Biochemist: The target is a bacterial lipoyl-binding domain-containing protein: MKVVDLTIPDIGDADSIELIQWNFKEGETFAEGDEICDLVTDKATFSLEAPSAGVIQKILIPAKSKVEIGQKAAILEIQEDA

The starting antibody Fv, numbered sequentially along each chain: VH: EVKLVESGGGLVQPGGSLKLSCATSGFPFSKDKMYWVRQNSEKRLEWVAFITNNSESTFYADIVKGRFTISRDNAKNTLYLQMSRLKSEDTAMYYCTRVKNAKGHGGMLSLILLDWGQGTLVTVSA VL: DIQMTQTTSSLSASLGDRVTISCRASQDIYNGLNWYQQKPDGTVKLLIFYASRLQSGVPSRFSGSGSGTDYSLTISNLEQEDIATYFCQQGLTLYITFGGGTKLEIL

Computed backbone of the complex, before any changes:
């Protein structure tokens, strides 16, 4: 298990990005590819997907928050590559 | 079996208020985002309000912003729409809808109205 | 806002026919296009999602196609119960929008 930051990726249109919902609670387990949280812009709706199986260690940004590219949204504890 | 049953519609005068309810069963309501969608007499469909499954985010169509409030009670499996300062153009059939995501490329989502209620009619007339 | 246009508001066909209903978006919606059937009694159900994926329980005579800005719903071997109004809807943004509908009548 390793600890990594979940960061807001460069999604091309950075005028306004809002994190509207967390799909998992702190301590809740997820699988690789799960939708961890949902983001909204004026152009599209996106999800941040889990990089591998793991758990949310800490949520850093509450839902209904404006966010910027590169901002840390959560701390994850994820499985390492075998 | 999935059920969504709207209620609370009726005839009101302009400037009046009305609260719609949508009783749900047959699915884990607390895990789904919800829309209210309305259909006018010309049969045009338009979204009205959107709420996330934990109620932390709500969104409104510009034409109802400041007048309508979407809410939910996950313990009662019920969605609500509080409407105030009603106008004649708010006359419509109001549908409660269950939202699902389809995953697209690169994390992009497509929002789907998976299940619809039967609707409740709101008529705003002097 | 993303405008959805169904230029044909009414369509007449015979039992057994193949009909195609068109829907155009004002910009690319990356296959985020859904189709709904509204029966005369007002009941609405999902037919097709993500442009071409058939919803569970929907007859295989319904199909969706298209990409970019141009999308179509095809109904093969038209049946009496297909009398309805058909709506497209973009789901790319949470500010979802619908086409104006295409009413299908059977001669």
């Amino acid at each position: 298990m390793k600890v990594v930051d979940l960061t807001i990726p460069d999604i091309g249109d950075a005028d306004s990005i809002e994190l509207i919902q967390w799909n998992f609670k702190e301590g809740e387990t997820f699988a690789e590819g799960d939708e961890i949280c949902d983001l909204v812009t004026d152009k599209a709706t996106f999800s941040l997907e889990a990089p591998s199986a793991g758990v949310i260690q800490k949520i850093l940004i509450p839902a209904k928050s404006k966010v910027e590219i590169g901002q840390k949204a959560a701390i994850l504890e994820i499985q390492e590559d075998a | 079996e999935v059920k969504l049953v709207e209620s609370g519609g009726g005839l009101v005068q302009p400037g009046g208020s009305l609260k719609l309810s949508c009783a749900t069963s047959g699915f884990p309501f607390s895990k789904d985002k919800m829309y209210w969608v309305r259909q006018n007499s010309e049969k045009r469909l338009e979204w009205v309000a959107f709420i996330t499954n934990n109620s932390e985010s709500t969104f409104y169509a510009d034409i109802v912003k400041g007048r309508f409030t979407i809410s939910r009670d996950n313990a009662k499996n019920t969605l609500y729409l509080q409407m105030s300062r009603l106008k004649s153009e708010d006359t419509a059939m109001y549908y409660c809808t269950r939202v699902k995501n389809a995953k697209g490329h690169g994390g992009m989502l497509s929002l789907i109205l998976l299940d619809w209620g039967q609707g409740t009619l709101v008529t705003v007339s002097a | 806002d993303i405008q959805m246009t169904q230029t044909t508001s009414s369509l007449s066909a015979s039992l057994g026919d193949r009909v195609t209903i068109s829907c155009r978006a004002s910009q690319d919606i990356y296959n985020g296009l859904n189709w709904y059937q509204q029966k005369p009694d007002g009941t609405v159900k999902l037919l097709i999602f993500y442009a071409s994926r058939l919803q569970s329980g929907v007859p295989s005579r319904f199909s969706g196609s298209g990409s970019g800005t141009d999308y179509s719903l095809t109904i093969s071997n038209l049946e009496q119960e297909d009398i309805a109004t058909y709506f497209c809807q973009q789901g790319l943004t949470l500010y979802i929008t619908f086409g104006g509908g295409t009413k299908l009548e059977i001669l």

Structural biologist: All the structures here are models, and every effect on binding is predicted from them rather than measured.

Biochemist: Should I worry about combining VH Lys33→Gln, Lys103→Arg and Leu111→His?

Structural biologist: Yes, binding is predicted to worsen. In CDR-H3, Arg103 adds a salt bridge to target Glu35 and His111 hydrogen-bonds to target Thr45. But Gln33, in CDR-H1, gives up the lysine's salt bridge to target Asp38, and VH Asn101 loses its hydrogen bond to Glu35. Those losses may outweigh the gains, though no single mutation can be blamed.

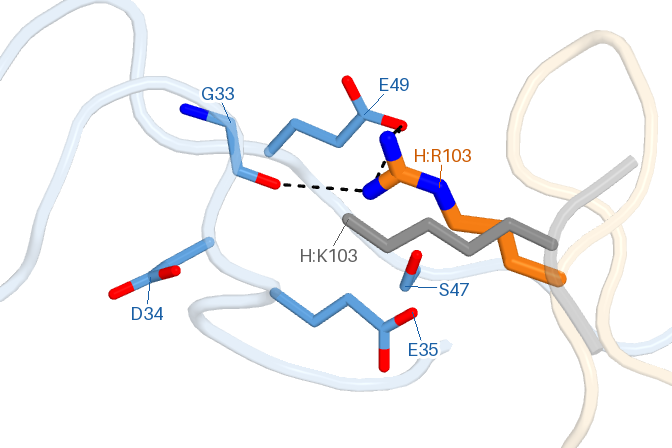
VH Lys103→Arg near target Gly33, Glu35 and Glu49, with the old side chain gray, the new one orange and the target blue. Dashes in these pictures mark polar contacts in a single prediction; the text goes by what most predictions agree on, which may be fewer bonds.

Biochemist: What does VL Tyr95→His do to the strength of the complex?

Structural biologist: It strengthens it in the model, making this the best design so far. Neither side chain at this CDR-L3 position holds a steady contact with the target, so the contacts don't explain the gain.

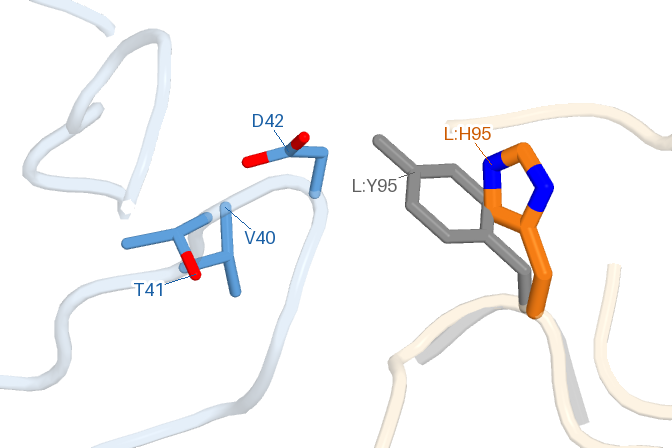
VL Tyr95→His with target Val40, Thr41 and Asp42.

Biochemist: Does VH Gly107→Leu improve binding?

Structural biologist: No, predicted binding stays about the same. Leucine preserves this CDR-H3 position's backbone hydrogen bond with target Ser47 and adds packing against target Pro9 and Phe46. There is apparently room for a side chain, but we keep glycine.

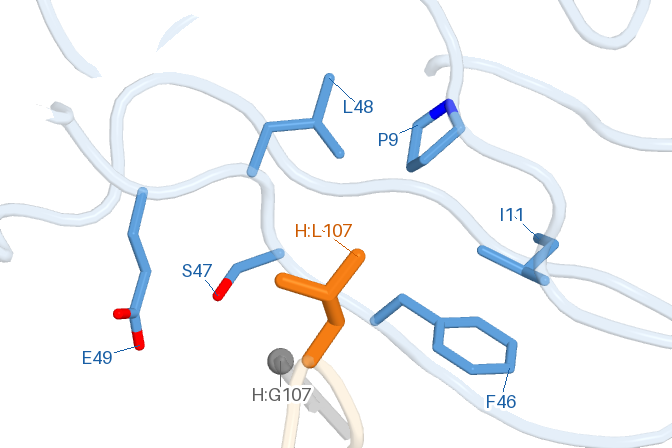
VH Gly107→Leu with target Pro9, Phe46 and Ser47.

Biochemist: What is expected from VH Leu109→Arg with VL Thr93→Ser?

Structural biologist: Much weaker binding, with no reliable model of the complex. Leu109, in CDR-H3, pairs its backbone with target Thr45 and lies against Thr45, Phe46 and Ser47, whereas Thr93, in CDR-L3, only grazes the target. A long, charged arginine may fit poorly against that strand, but the two mutations aren't separated.

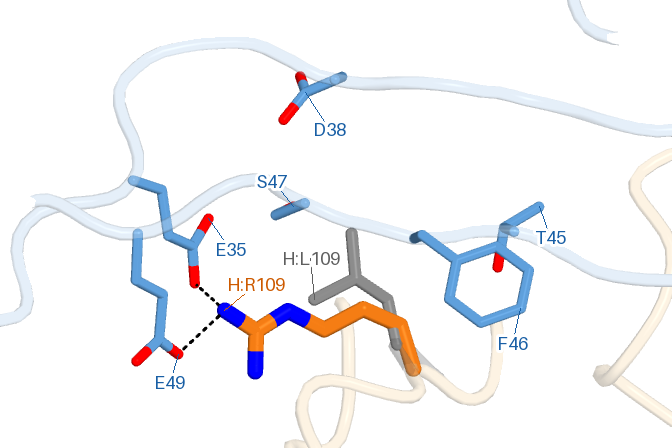
VH Leu109→Arg with target Thr45, Phe46 and Ser47.

Biochemist: Could VH Leu109→Thr alone spoil binding?

Structural biologist: No, it should enhance it, and it becomes the best design so far. Threonine retains the backbone pairing and the contact with target Phe46, while its hydroxyl adds hydrogen bonding to target Thr45. A compact polar side chain seems to suit this spot, even though VH Asn53 drops a hydrogen bond to target Gln21.

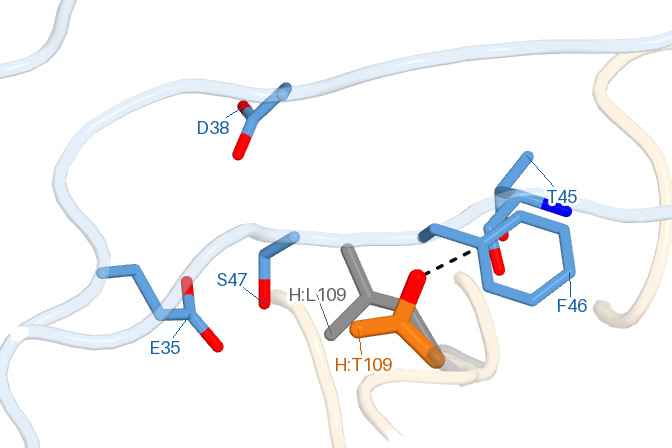
VH Leu109→Thr with target Thr45, Phe46 and Ser47.

Biochemist: How does VH Ser110→Glu, next door, affect the complex?

Structural biologist: It is predicted to weaken it. Serine brushes target Thr45, while glutamate finds no steady partner. VH Asn101 also loses its hold on target Glu35, and VH Phe50 leaves target Ile20. Extra negative charge near an acidic surface may unsettle the loop.

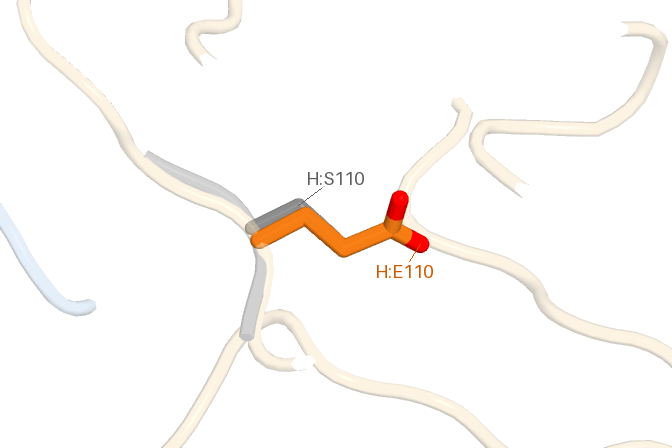
VH Ser110→Glu, with no target residue close enough to draw.

Biochemist: Does VL Leu92→Tyr give tighter binding?

Structural biologist: No, the prediction is far worse, and the complex can't be placed with confidence. Leu92, in CDR-L3, rests on target Ala44 and makes backbone hydrogen bonds to target Thr45. A bulky ring might prevent that close approach.

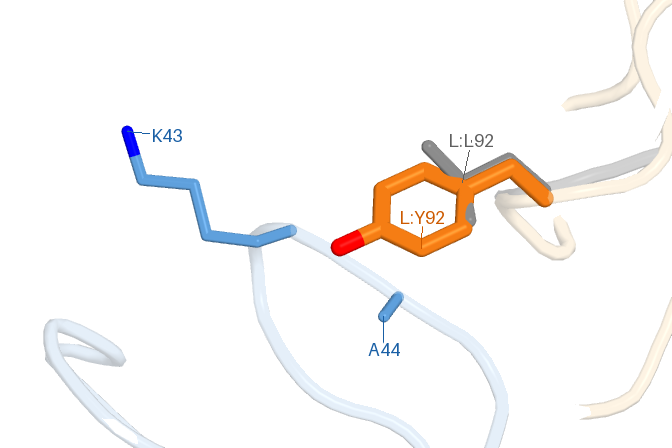
VL Leu92→Tyr with target Lys43 and Ala44.

Biochemist: What should we expect from VH Gly107→Leu together with Ile112→Val?

Structural biologist: Probably improved binding, so both join the best design so far. Leu107 touches target Pro9 and keeps the backbone bond to target Ser47, while position 112 has no steady contact before or after. In CDR-H2, Asn53 gains a hydrogen bond to the target's Trp22 backbone as Ser57 lets go of target Ile20. Leu107 alone made little difference earlier, but that was before Thr109, so I can't credit either mutation individually.

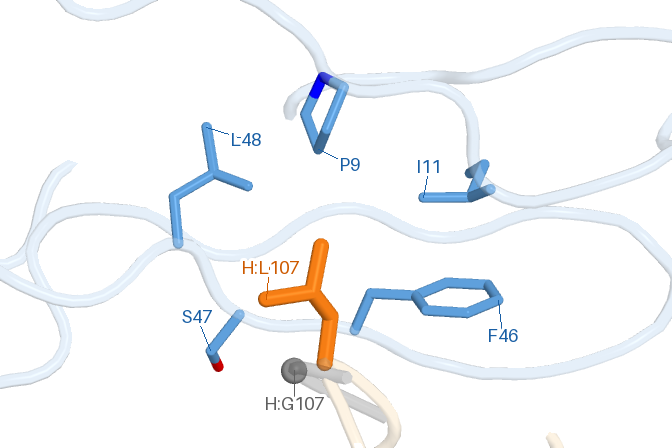
VH Gly107→Leu with target Pro9, Phe46 and Ser47.

Biochemist: Is VH Asn101→Thr a risk to binding?

Structural biologist: Yes, binding is predicted to fall. From CDR-H3, asparagine hydrogen-bonds to target Glu35, Asp38 and Ser47, whereas threonine only skims Glu35 and Ser47. It probably lacks the amide's reach and bonding geometry.

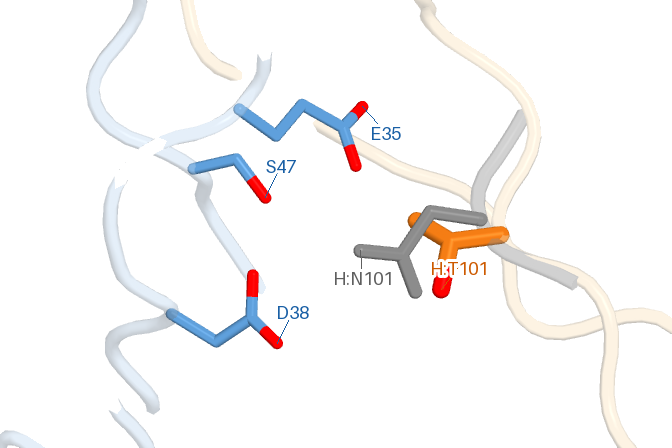
VH Asn101→Thr with target Glu35, Asp38 and Ser47.

Biochemist: What does VH Thr52→Gly do to binding strength?

Structural biologist: Nothing notable in the prediction, so threonine stays. Its packing against target Ile20 and Gln21 largely disappears, but its CDR-H2 neighbors Ser57 and Thr58 pick up hydrogen bonds to target Ile20 and Lys64, respectively, which may compensate.

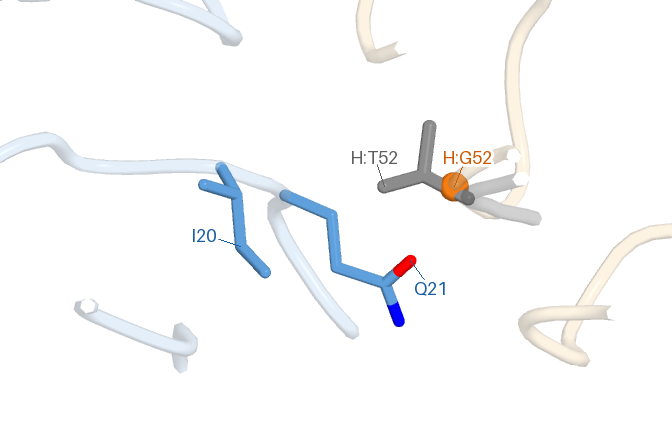
VH Thr52→Gly with target Ile20 and Gln21.

Biochemist: Does VH Ser57→Thr help?

Structural biologist: No, modelled binding is far worse, with no trustworthy arrangement of the complex. Serine makes only glancing contact with target Glu18, Ile20 and Lys64, so lost contacts hardly explain it. The added methyl might crowd the interface or distort CDR-H2.

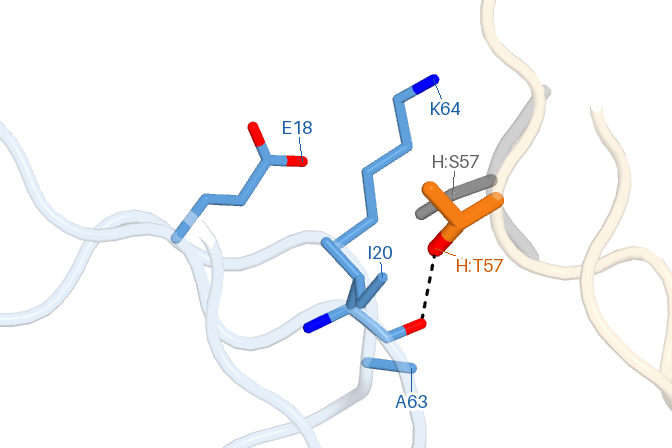
VH Ser57→Thr with target Glu18, Ile20 and Lys64.

Biochemist: What is the likely outcome of VH Thr52→Ile?

Structural biologist: Greatly diminished predicted binding, again without a dependable model. Threonine sits against target Ile20 and Gln21. Since glycine is tolerated, losing the hydroxyl is an unlikely cause, and I suspect isoleucine is too large.

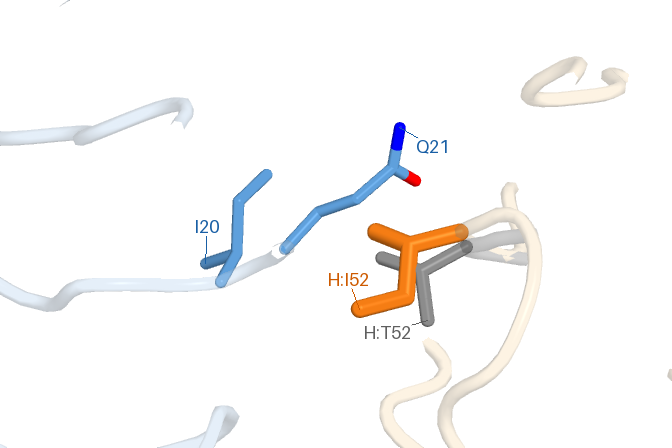
VH Thr52→Ile, laid onto the earlier design's pose, with target Ile20 and Gln21.

Biochemist: Should I be concerned about VH Leu107→Tyr and Leu111→Tyr with VL Gly91→Ala?

Structural biologist: No, binding should improve, and all three enter the best design so far. Where leucine packed only against target Pro9, Tyr107 covers Pro9, Ile11, Phe46 and Leu48, still with the backbone bond to Ser47. Tyr111 lies against target Thr45 as leucine did, and Ala91, in CDR-L3, remains at that residue's fringe. An aromatic ring spanning a hydrophobic patch is a plausible explanation, though it isn't tested alone.

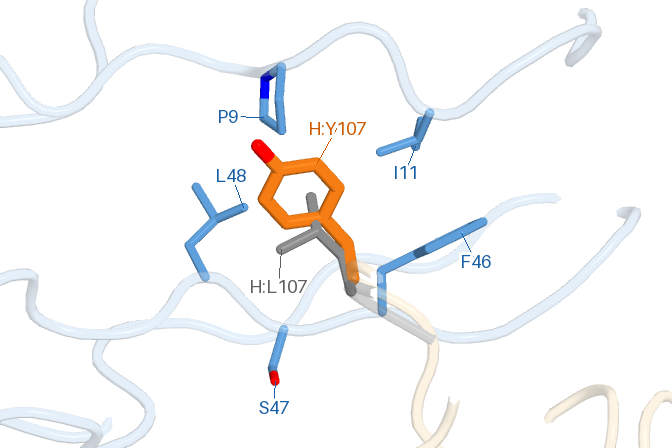
VH Leu107→Tyr with target Pro9, Ile11, Phe46 and Leu48.

Biochemist: How does VH Thr109→Phe change the strength of the complex?

Structural biologist: It weakens it sharply in the model. Phenylalanine keeps the backbone bonds and touches target Asp38, Thr45, Phe46 and Ser47, but has no hydroxyl for Thr45. VH Asn101 also loses its bond to Asp38, and VH Lys103 its bond to the target's Gly33 backbone. The ring probably disrupts the surrounding polar network, so broader packing doesn't pay.

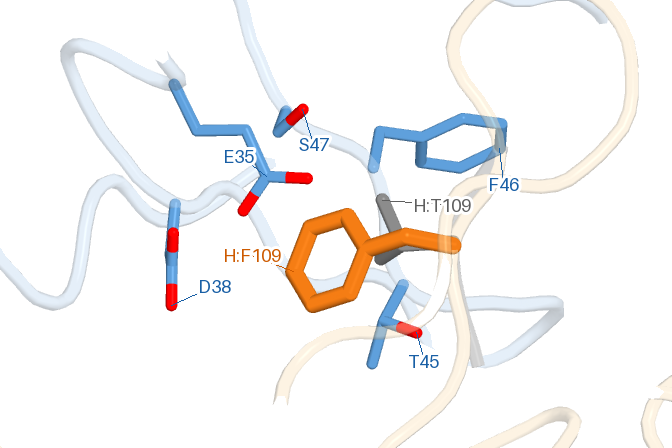
VH Thr109→Phe with target Asp38, Thr45, Phe46 and Ser47.

Biochemist: Does VH Thr52→Leu bind the target better?

Structural biologist: No, it is predicted to bind worse, though the drop is smaller than isoleucine's. Leucine still meets target Ile20 and Gln21, but VH Phe50 and Ser57 lose their packing on Ile20, and VH Glu56 leaves target Ala63. That again suggests too much bulk, perhaps nudging CDR-H2 aside.

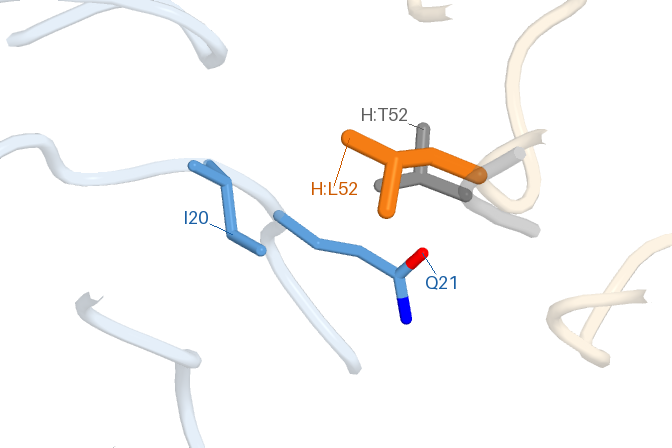
VH Thr52→Leu with target Ile20 and Gln21.

Biochemist: What do you expect from VH Asn101→Arg?

Structural biologist: Probably weaker binding. Arginine replaces the hydrogen bonds to target Glu35 and Asp38 with salt bridges and reaches target Asn23. However, VH Lys31 loses its salt bridge to target Glu28, VH Lys33 its packing on target Gln21, and VH Phe50 its contact with target Ile20. The charge suits the site, but accommodating that length seems to cost contacts elsewhere.

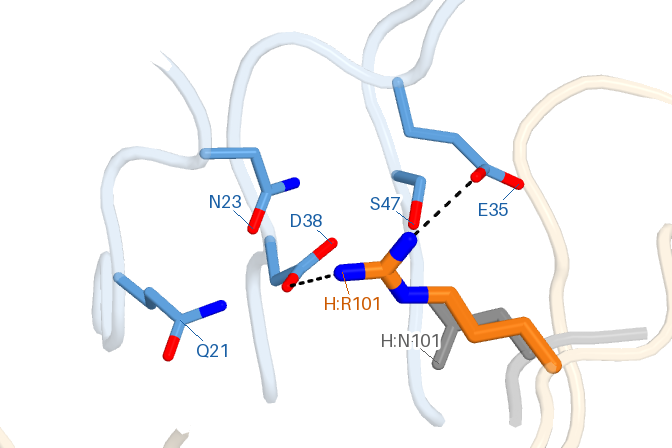
VH Asn101→Arg with target Asn23, Glu35 and Asp38.

Biochemist: Might VH Ser110→Glu with Tyr111→Leu hurt binding?

Structural biologist: Yes, predicted binding is far worse. Leu111 still lies against target Thr45, but Glu110 lacks even serine's light touch there. VH Lys33, Phe50 and Asn53 lose contacts with target Gln21, Ile20 and Trp22, respectively. Glu110 was unfavorable alone in an earlier design, so it probably contributes, while leucine's share is unclear.

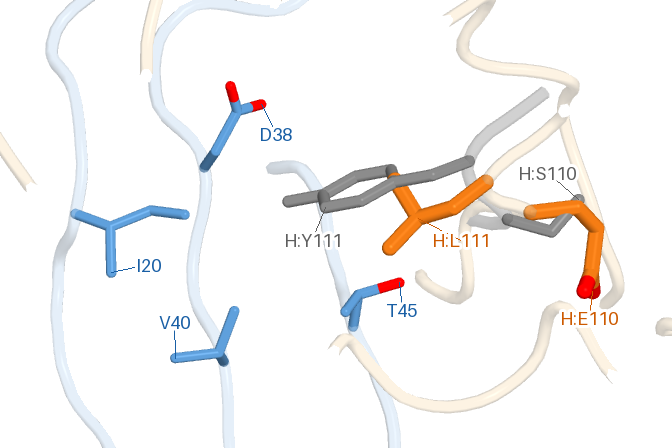
VH Tyr111→Leu and Ser110→Glu with target Asp38, Val40 and Thr45.

Biochemist: Which design is best overall?

Structural biologist: The one carrying VH Tyr107, Thr109, Tyr111 and Val112 with VL Ala91 and His95. Its modelled interface is confident, and it is predicted to bind far better than the starting design: VH: EVKLVESGGGLVQPGGSLKLSCATSGFPFSKDKMYWVRQNSEKRLEWVAFITNNSESTFYADIVKGRFTISRDNAKNTLYLQMSRLKSEDTAMYYCTRVKNAKGHGYMTSYVLLDWGQGTLVTVSA VL: DIQMTQTTSSLSASLGDRVTISCRASQDIYNGLNWYQQKPDGTVKLLIFYASRLQSGVPSRFSGSGSGTDYSLTISNLEQEDIATYFCQQALTLHITFGGGTKLEIL

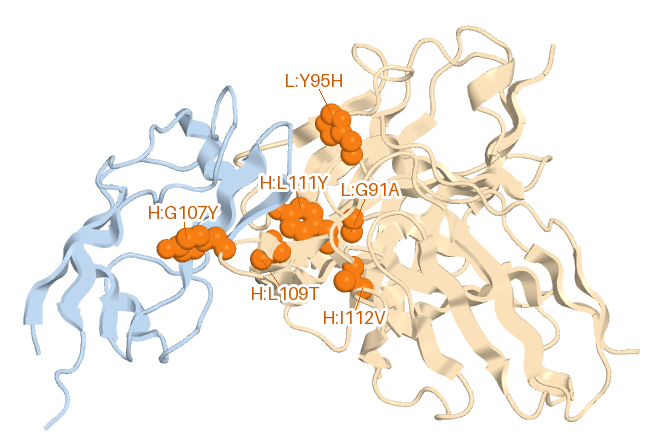
The final complex, with the target pale blue, the binder pale orange and side chains that differ from the start as orange spheres.

Biochemist: So what does this target want from a binder?

Structural biologist: The predictions favor backbone pairing with the target strand around Thr45 and Ser47, supplied by VH 107, VH 109 and VL 92. Along it, they prefer a small hydrogen-bonding threonine at VH 109 and leucine at VL 92. The best combination also lays an aromatic ring from VH 107 over target Pro9, Ile11, Phe46 and Leu48.

For the target's acidic residues, the favored design keeps VH Asn101 bonded to Glu35 and Asp38, with VH Lys31, Lys33 and Lys103 pairing with Glu28, Asp38 and Glu49, respectively. Near target Ile20 and Gln21, small residues suit CDR-H2: threonine or glycine at VH 52 and serine at VH 57.

The models argue against large hydrophobic side chains at VH 52, threonine at VH 57, phenylalanine and possibly arginine at VH 109, tyrosine at VL 92, glutamate at VH 110, and threonine or arginine at VH 101. New contacts seem to help only when the rest of the interface can accommodate them.